# Editing a minibinder against a putative zinc protease domain

The starting design was an 82-residue helical minibinder that rested its first and third helices against a largely loop-built surface of its target, a putative ATP-dependent zinc protease domain-containing protein from Desulfuromonadia. All structures and binding effects described here were computed, not measured.

Target sequence: MKKNKNSLLVDVGWCEWVSFPALKIPAIEAEIINEARQSILYIFDYSTFKEGEDLMISFGVHPIQKTDEVEVYSVVPVTTRRLLNIPDGGREWCYVIETEMRIGSMKKNIELTLVKHDSTLFRLQLAPKTIKSLVRLNPQKSYLTGQILNNYIPSIACNEV

Starting design: GMTEEERDEAKAEIKSIFQELARNEGRGLEKELRRLRRIAKKHPEIKELVELTMVYLRAMADMAARERRRRRRRRRRRRRRR

Backbone model:
């Protein structure tokens, strides 16, 4: 038996647990949205500052759905800015970062657009282009990857059909 | 189920747990985990939320410990240069 490829696709449903080690987020629920053009991390607060020539962003996330008692702050370099339509119907310039995402046994550096808005059910929304090289999507299932996270499966994700 | 007063008390206790761990730079993790376990025992209906919260508390402590080790290495390098 021989393997000539190092490509392993992960089976995922329309929502999954993922992690961002560099953002100090060991577990966050992601919704995979076919229509999305950008992967979005919803944040509740941010500020920017210069460190040498690098523009840095400090931002806060509520990574557990339906609660704001857990706050995670991260500081990372800004990659760029992007003008996006936001949930409130306006448009805003949003900062973009690059960070490692882990899903199942796979990892990939991805772009995340940071959008200040704290009322969304899923704080992380993944666009198909962000994940297509890592995953085989089954839109009729959910939570196919997370063994440790299955103890925390939110019944709400199942009720959002 | 939990009364609104009980819910507010649990929220305040969880916030205090994270503040204490931050103040101690990640030290005393087991004490704070015991506080979380007591909340889950007292209020079984939020046990799953508390268990996820413990994952975050452990991650916070681990990151703080790594930062303390990084600071010590930088101080030793500066002393050797002098």
């Amino acid at each position: 038996m021989k393997k000539n490829k190092n490509s392993l696709l992960v089976d995922v449903g329309w929502c999954e647990w993922v992690s961002f080690p560099a953002l100090k987020i060991p577990a966050i629920e992601a919704e995979i949205i076919n229509e999305a053009r950008q992967s979005i991390l919803y944040i509740f607060d941010y500020s920017t500052f210069k460190e040498g020539e690098d523009l840095m962003i400090s931002f806060g996330v509520h990574p557990i759905q339906k609660t704001d008692e857990v706050e995670v702050y991260s500081v990372v370099p800004v990659t760029t800015r992007r003008l996006l339509n936001i949930p409130d119907g306006g448009r805003e310039w949003c900062y973009v970062i690059e960070t490692e995402m882990r899903i199942g046994s796979m990892k990939k550096n991805i772009e995340l657009t940071l959008v200040k808005h704290d009322s969304t059910l899923f704080r992380l929304q993944l666009a198909p282009k962000t994940i297509k090289s890592l995953v085989r999507l089954n839109p009729q299932k959910s939570y196919l990857t997370g063994q440790i996270l299955n103890n925390y499966i939110p019944s709400i994700a199942c009720n959002e059909v | 189920g939990m009364t609104e007063e009980e819910r507010d008390e649990a929220k305040a206790e969880i916030k205090s747990i994270f503040q204490e761990l931050a103040r101690n730079e990640g030290r005393g993790l087991e004490k704070e985990l015991r506080r979380l376990r007591r909340i889950a025992k007292k209020h079984p209906e939020i046990k799953e939320l508390v268990e996820l919260t413990m994952v975050y508390l452990r991650a916070m402590a681990d990151m703080a410990a790594r930062e303390r080790r990084r600071r010590r290495r930088r101080r030793r390098r500066r002393r050797r240069r002098r």

On binder helix 3, Y56 lay among target P26, A27, P63, I64, V70 and V72 and hydrogen-bonded to the A27 backbone. Binder L49 and L52 met target I64, with L52 also reaching W17. Binder V55 and A59 leaned on target P26, and M63 on target K24. From helix 1, K11 touched target E69 and F18 touched target V70.

## Along helix 3

V to N at position 55 versus the starting design: predicted binding favored the mutant. The valine had rested on target P26, whereas the asparagine only grazed target L149. The binder shifted, giving up the contacts with target W17 and V72, while binder K11 and K15 formed salt bridges to target D68 and E71, respectively, and binder I14 met target E69. The gain may have come from this reseating more than from the asparagine's own contact. The mutant became the current lead.

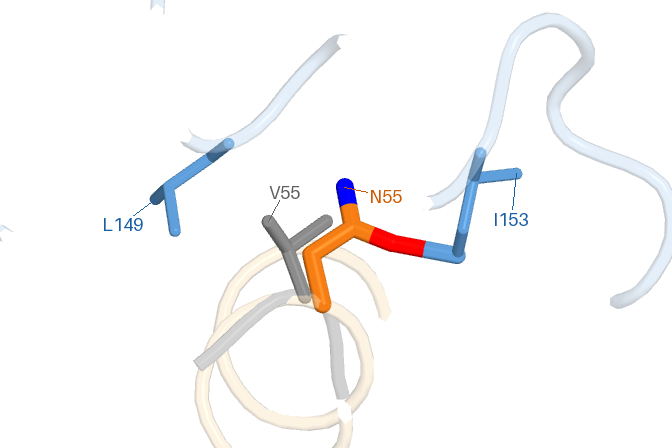
V to N at position 55 near target L149 and I153, with the old binder laid onto the new pose (old side chain gray, new one orange, target residues blue). These views use one predicted model apiece and draw its polar contacts as dashes; the text counts only contacts that most of the models share.

With R to M at position 66, predicted affinity roughly matched the current lead's. Neither side chain held a lasting contact with the target. Binder L52 and Y56 lost touch with target L149 at no evident cost, and the edit was not kept.

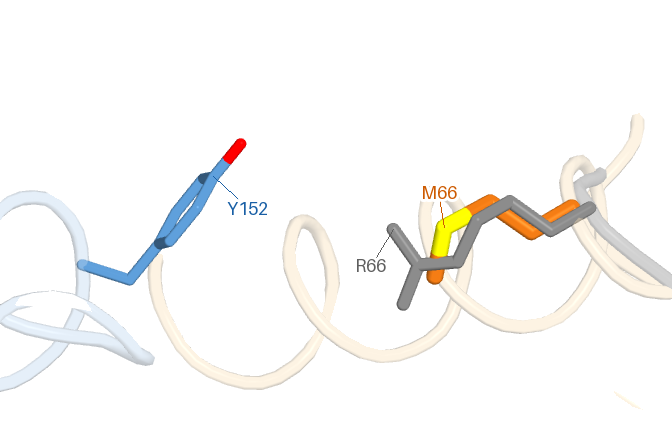
R to M at position 66, with target Y152.

When T to I at position 53 was tried, modelled binding rose. Both residues lay against target V70. Isoleucine keeps threonine's branched shape but replaces the hydroxyl with hydrocarbon, which probably suited the nonpolar valine better. The edit was carried forward.

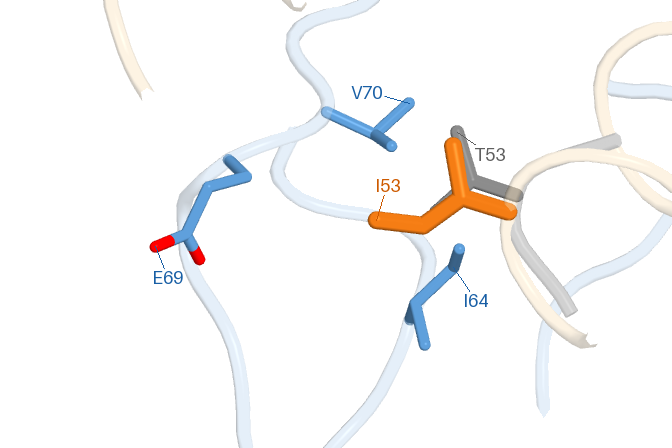
T to I at position 53, with target I64, E69 and V70.

## Helix 1 and the acidic loop

Q to K at position 19 versus the current lead was about a tie in predicted binding. Neither residue engaged the target steadily, so the added charge found no partner. Binder N55 picked up a contact with target Y152, but the lead stayed as it was.

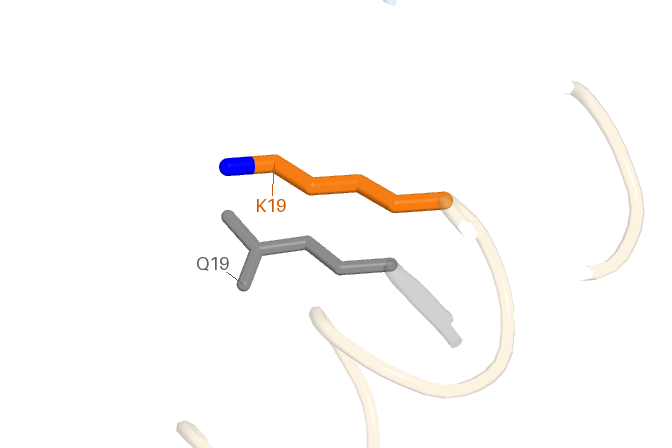
Q to K at position 19, with no target residue close enough to draw.

The mutant with K to N at position 11 had far lower predicted affinity than the current lead. The lysine had paired with target D68 and lain along E69, and without it the binder could not be placed reliably. A short, neutral amide presumably could not replace a long, positive side chain at this acidic loop. K11 stayed.

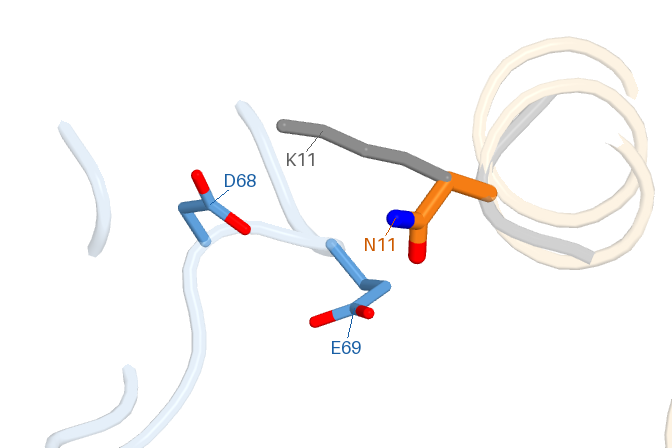
K to N at position 11, laid onto the earlier pose beside target D68 and E69.

## Around target P26 and V70

A to L at position 59 was tried, and binding rose in the model. Alanine had touched target P26 and Y152; leucine kept P26 and reached I148 and L149 in place of Y152. The larger nonpolar side chain seemed to bridge two hydrophobic stretches of the target. L59 joined the lead.

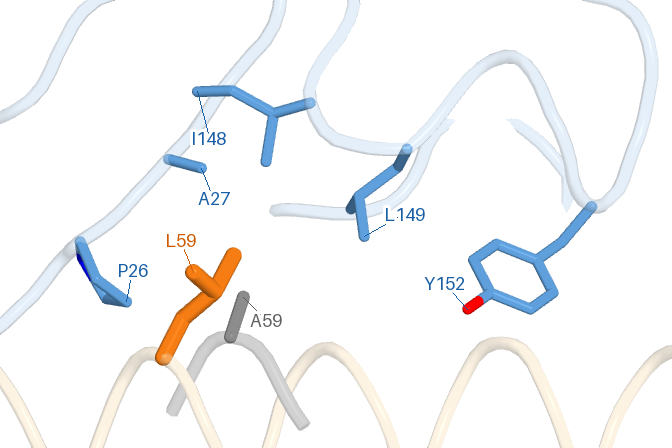
A to L at position 59, with target P26, A27, I148, L149 and Y152.

F to V at position 18 plus E to Q at position 48, against the current lead: the predicted advantage went to the mutant. The smaller valine preserved the contact with target V70, and Q48 brushed target I156 where the glutamate had lacked a steady partner. Either the reduced bulk or the lost charge could have helped, and both edits were kept.

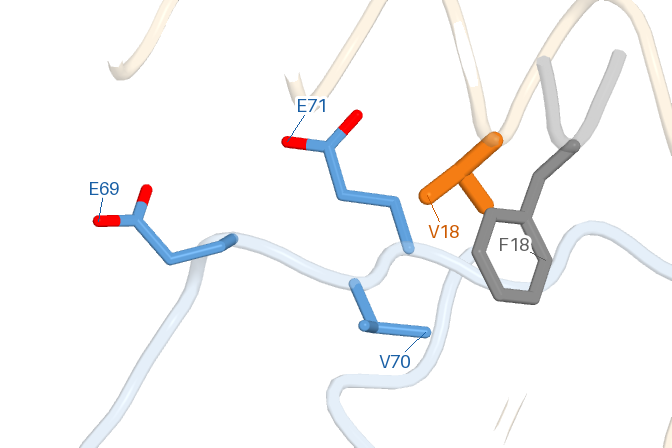
F to V at position 18, with target E69, V70 and E71.

A mutant combined K to R at position 11, L to M at 49, N to D at 55 and L to Q at 59; predicted affinity decreased relative to the current lead. In a shifted pose, R11 formed its salt bridge with target E69 instead of D68, and M49 met target E69 instead of T67. Binder D55 hydrogen-bonded to target N151, Q59 lay against target P26 and I148, and L52 lost target I153. A polar glutamine on that nonpolar patch was one plausible cost, though no edit was isolated. None was kept.

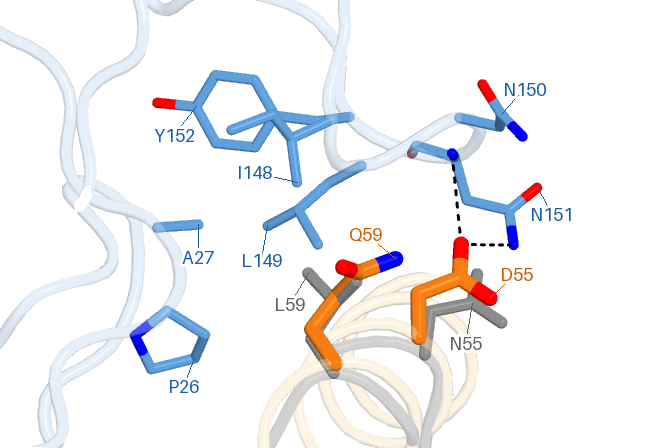
L to Q at position 59 and N to D at 55, with target residues including P26, I148 and N151.

## Charged positions and the face of helix 3

K to D at position 11 was tried with L to V at 52, and modelled binding dropped sharply. No dependable pose emerged. Aspartate would have put a negative charge by target D68 and E69, while valine shortened a side chain that had reached target I64, I153 and I156. The earlier single edit at 11 suggested that losing the lysine could have been enough. Both edits were discarded.

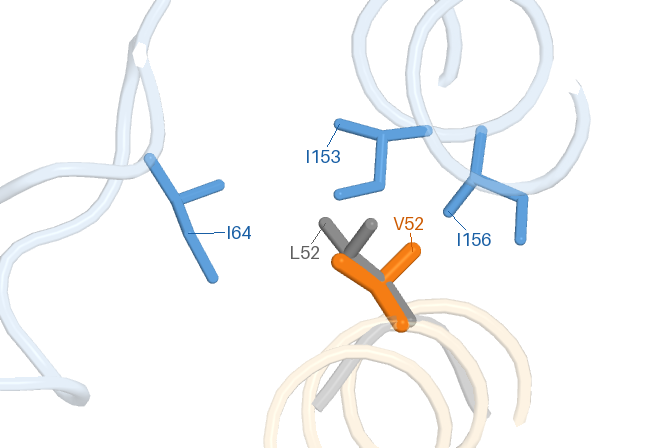
L to V at position 52, laid onto the earlier pose beside target I64, I153 and I156.

E to M at position 67 versus the current lead: predicted binding favored the lead by a wide margin. The glutamate had made no persistent target contact, yet the mutant's placement became uncertain. The contacts did not explain this result, and the lead was unchanged.

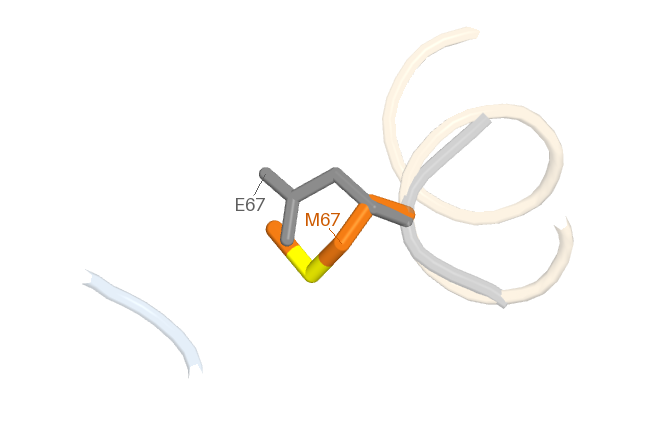
E to M at position 67, laid onto the earlier pose, with no target residue close enough to draw.

With I to V at position 14 and K to E at 15, predicted affinity fell far below the current lead's. Binder I14 and K15 had both rested on target E69, and K15 had paired with target E71; the mutant had no trustworthy pose. Charge repulsion was a likely cause, although the shorter residue at 14 may have contributed. Neither edit was kept.

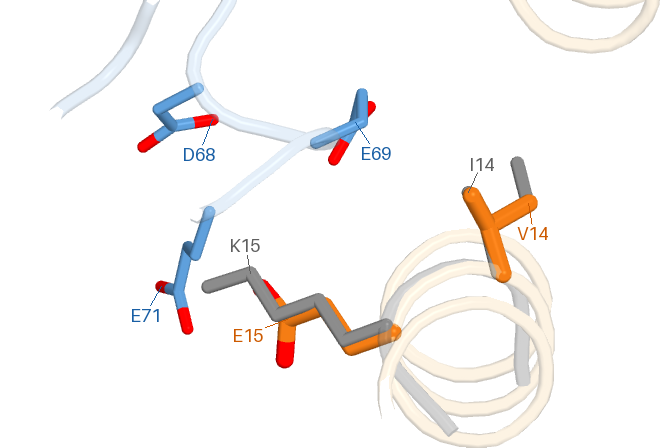
K to E at position 15 and I to V at 14, laid onto the earlier pose beside target D68, E69 and E71.

Q to R at position 48, L to F at 49, N to L at 55 and Y to E at 56 were tried together, and computed binding dropped steeply. The binder took a different pose. E56 still touched target P26 but hydrogen-bonded to Y152 and S155, having lost the tyrosine's bond to the A27 backbone. Binder F49 lay on target I156, A157 and E160 instead of T67, while R48 and L55 had no steady partners. Putting a charge in place of a ring surrounded by nonpolar residues may have driven the move, but the edits could not be separated. The lead stood.

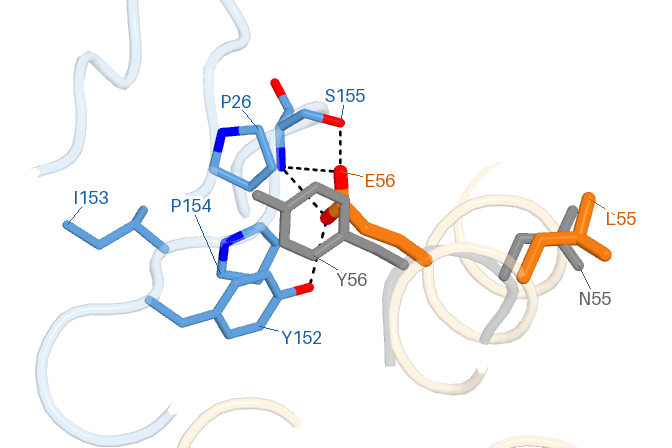
Y to E at position 56 and N to L at 55 near target P26, Y152 and S155, with the old binder laid onto the new pose.

## Position 52 and its helix

L to I at position 52 versus the current lead came out about even in predicted binding. Leucine had touched target I64, I153 and I156, and isoleucine retained only I153. The other contacts apparently mattered little here. L52 stayed.

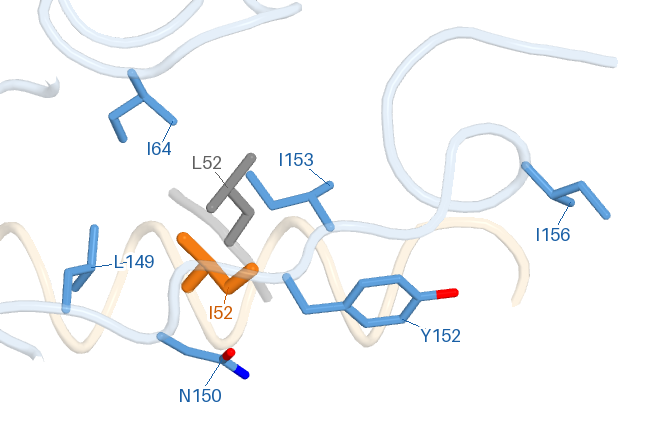
L to I at position 52, with target residues including I64, I153 and I156.

Another mutant carried V to A at position 18, L to Y at 52, M to P at 60 and M to L at 63; its expected affinity was far below the current lead's. It could not be positioned with confidence. In the lead, V18 had met target V70, L52 the target's cluster of isoleucines, M60 target P26, and M63 target P21 and K24 through P26. Proline could have disrupted helix 3, and tyrosine could have crowded its site, but neither was tested alone. The mutant was set aside.

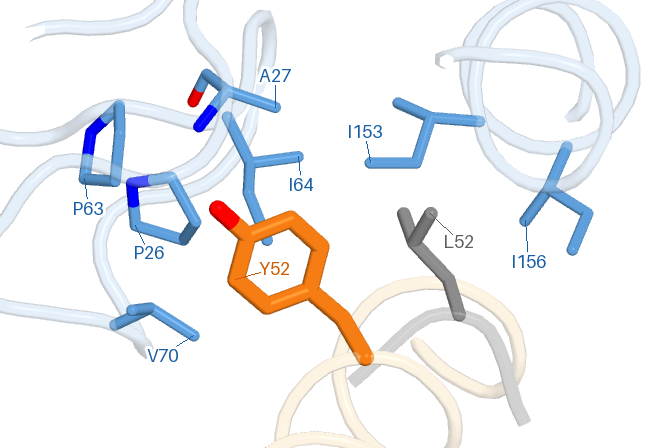
L to Y at position 52, laid onto the earlier pose among target residues including I64, I153 and I156.

L to Q at position 52 was tried, and binding held about steady in the model. Glutamine kept the contact with target I153 and hydrogen-bonded to the backbone of target P154, perhaps offsetting the loss of I64 and I156. The lead kept its leucine.

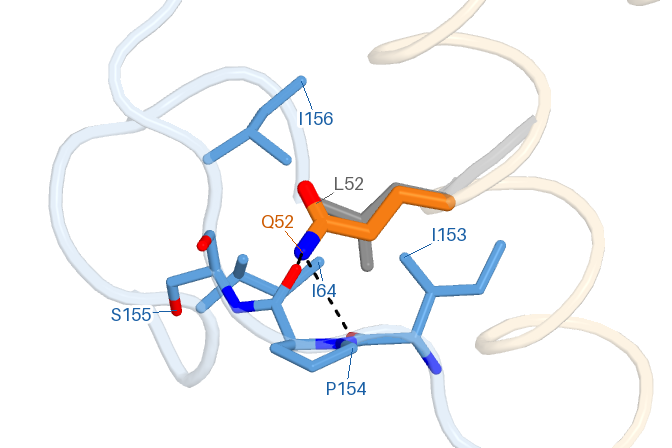
L to Q at position 52, with target residues including I153 and P154.

## Helix 3 against target P21 to P26

Q to E at position 48, Y to F at 56, L to E at 59 and M to Y at 63, against the current lead: a large predicted advantage went to the lead. F56 kept most of the tyrosine's nonpolar contacts but, lacking the hydroxyl, lost the hydrogen bond to target A27. E59 left target P26 and set a charge against I148 and L149. Y63 hydrogen-bonded to the backbone of target P21 but gave up K24, I25 and P26. Binder M60 also lost target P26, and E48 only skimmed target Y152. Several of these changes could have hurt, and none was adopted.

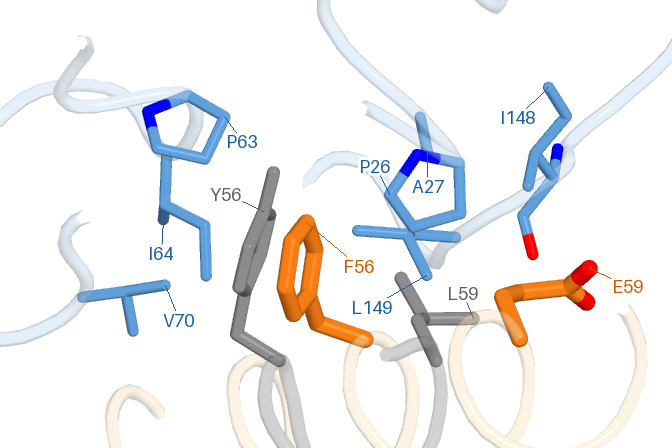
Y to F at position 56 and L to E at 59, with target residues including P26, A27, I148 and L149.

With Q to E at position 48, M to L at 63, E to M at 67 and R to G at 79, predicted affinity increased over the current lead. L63 held the same target residues as the methionine, and M67 gained a contact with target P21. Binder E48 grazed target I153, which L52 lost, while position 79, in a loop, had no steady contact before or after. Wider nonpolar cover of P21 was a possible benefit, but M67 alone had fared far worse, so its effect seemed to depend on the accompanying edits. All four were carried forward.

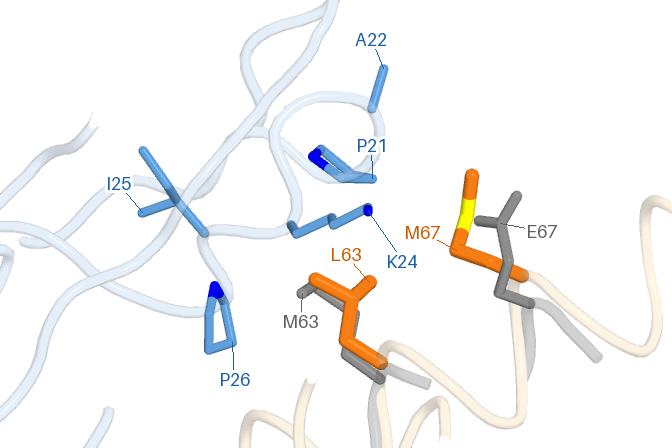
M to L at position 63 and E to M at 67, with target P21, A22, K24, I25 and P26.

I to R at position 14, I to T at 53, N to G at 55 and L to W at 63 were tried, and modelled binding dropped heavily. R14 formed a salt bridge and T53 a hydrogen bond with target E69, but binder K11 lost E69 and position 53 lost target V70. W63 reached target S19 while losing K24 and I25, and G55, like the asparagine, made only glancing contacts. Binder R58 gained target Y152 and P154, as L52 lost Y152 and M60 lost P26. The new polar bonds may have been outweighed by poorer nonpolar fit or by glycine loosening the helix. The lead was retained.

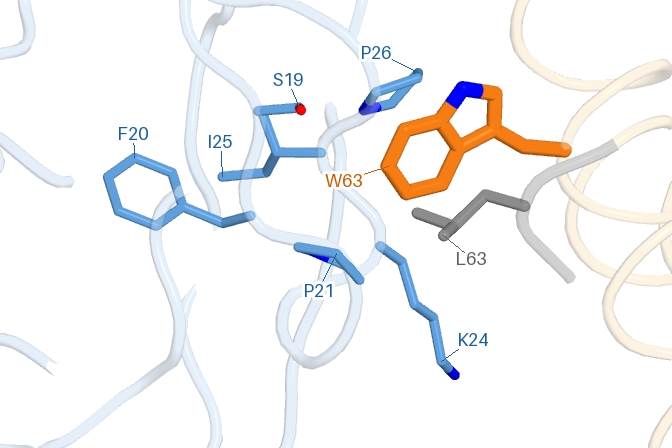
L to W at position 63, with target residues including S19, P21, K24 and P26.

## The whole interface

The best design overall was predicted to bind far better than the start, with a confidently modelled interface. It carried V18, I53, N55, L59, L63, M67 and G79, and position 48 had returned to its original glutamate.

Final design: GMTEEERDEAKAEIKSIVQELARNEGRGLEKELRRLRRIAKKHPEIKELVELIMNYLRLMADLAARMRRRRRRRRRRRGRRR

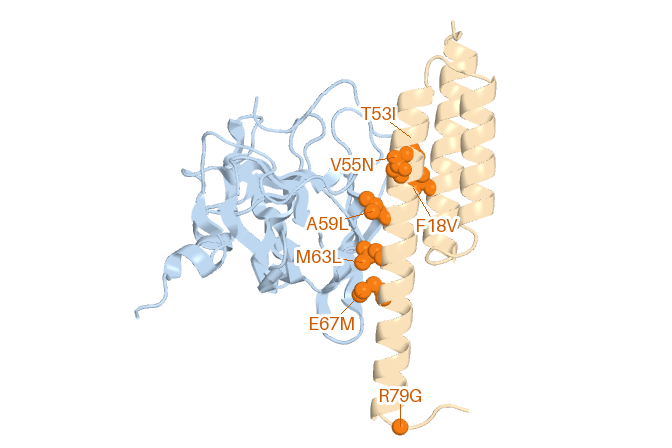
The final complex, with the target pale blue, the binder pale orange and the side chains that differ from the start as orange spheres.

On helix 1, the predictions favored lysines at 11 and 15 facing target D68 and E71, with nonpolar I14 and V18 against target E69 and V70. Every mutant that replaced either lysine fared worse, although only K11 was tested alone. Extra positive charge at 19 brought no predicted gain.

On helix 3, they favored a nonpolar face built around Y56, whose ring lay among target P26, P63, I64 and V70 and whose hydroxyl could bond to the A27 backbone. Isoleucine at 53 and leucine at 59 each helped alone. M60 and L63 covered target P26, and M67 extended the face over target P21, though it was favored only in combination. The edges accepted polarity: asparagine beat valine at 55, and position 52 tolerated isoleucine or glutamine.

The predictions argued against acidic residues facing the target's acidic loop, charge at 56, polar or charged residues at 59, bulky aromatics at 52 or 63, loss of the Y56 hydroxyl, and proline or glycine within helix 3. Those warnings came from mutants with several edits, so each remained an inference.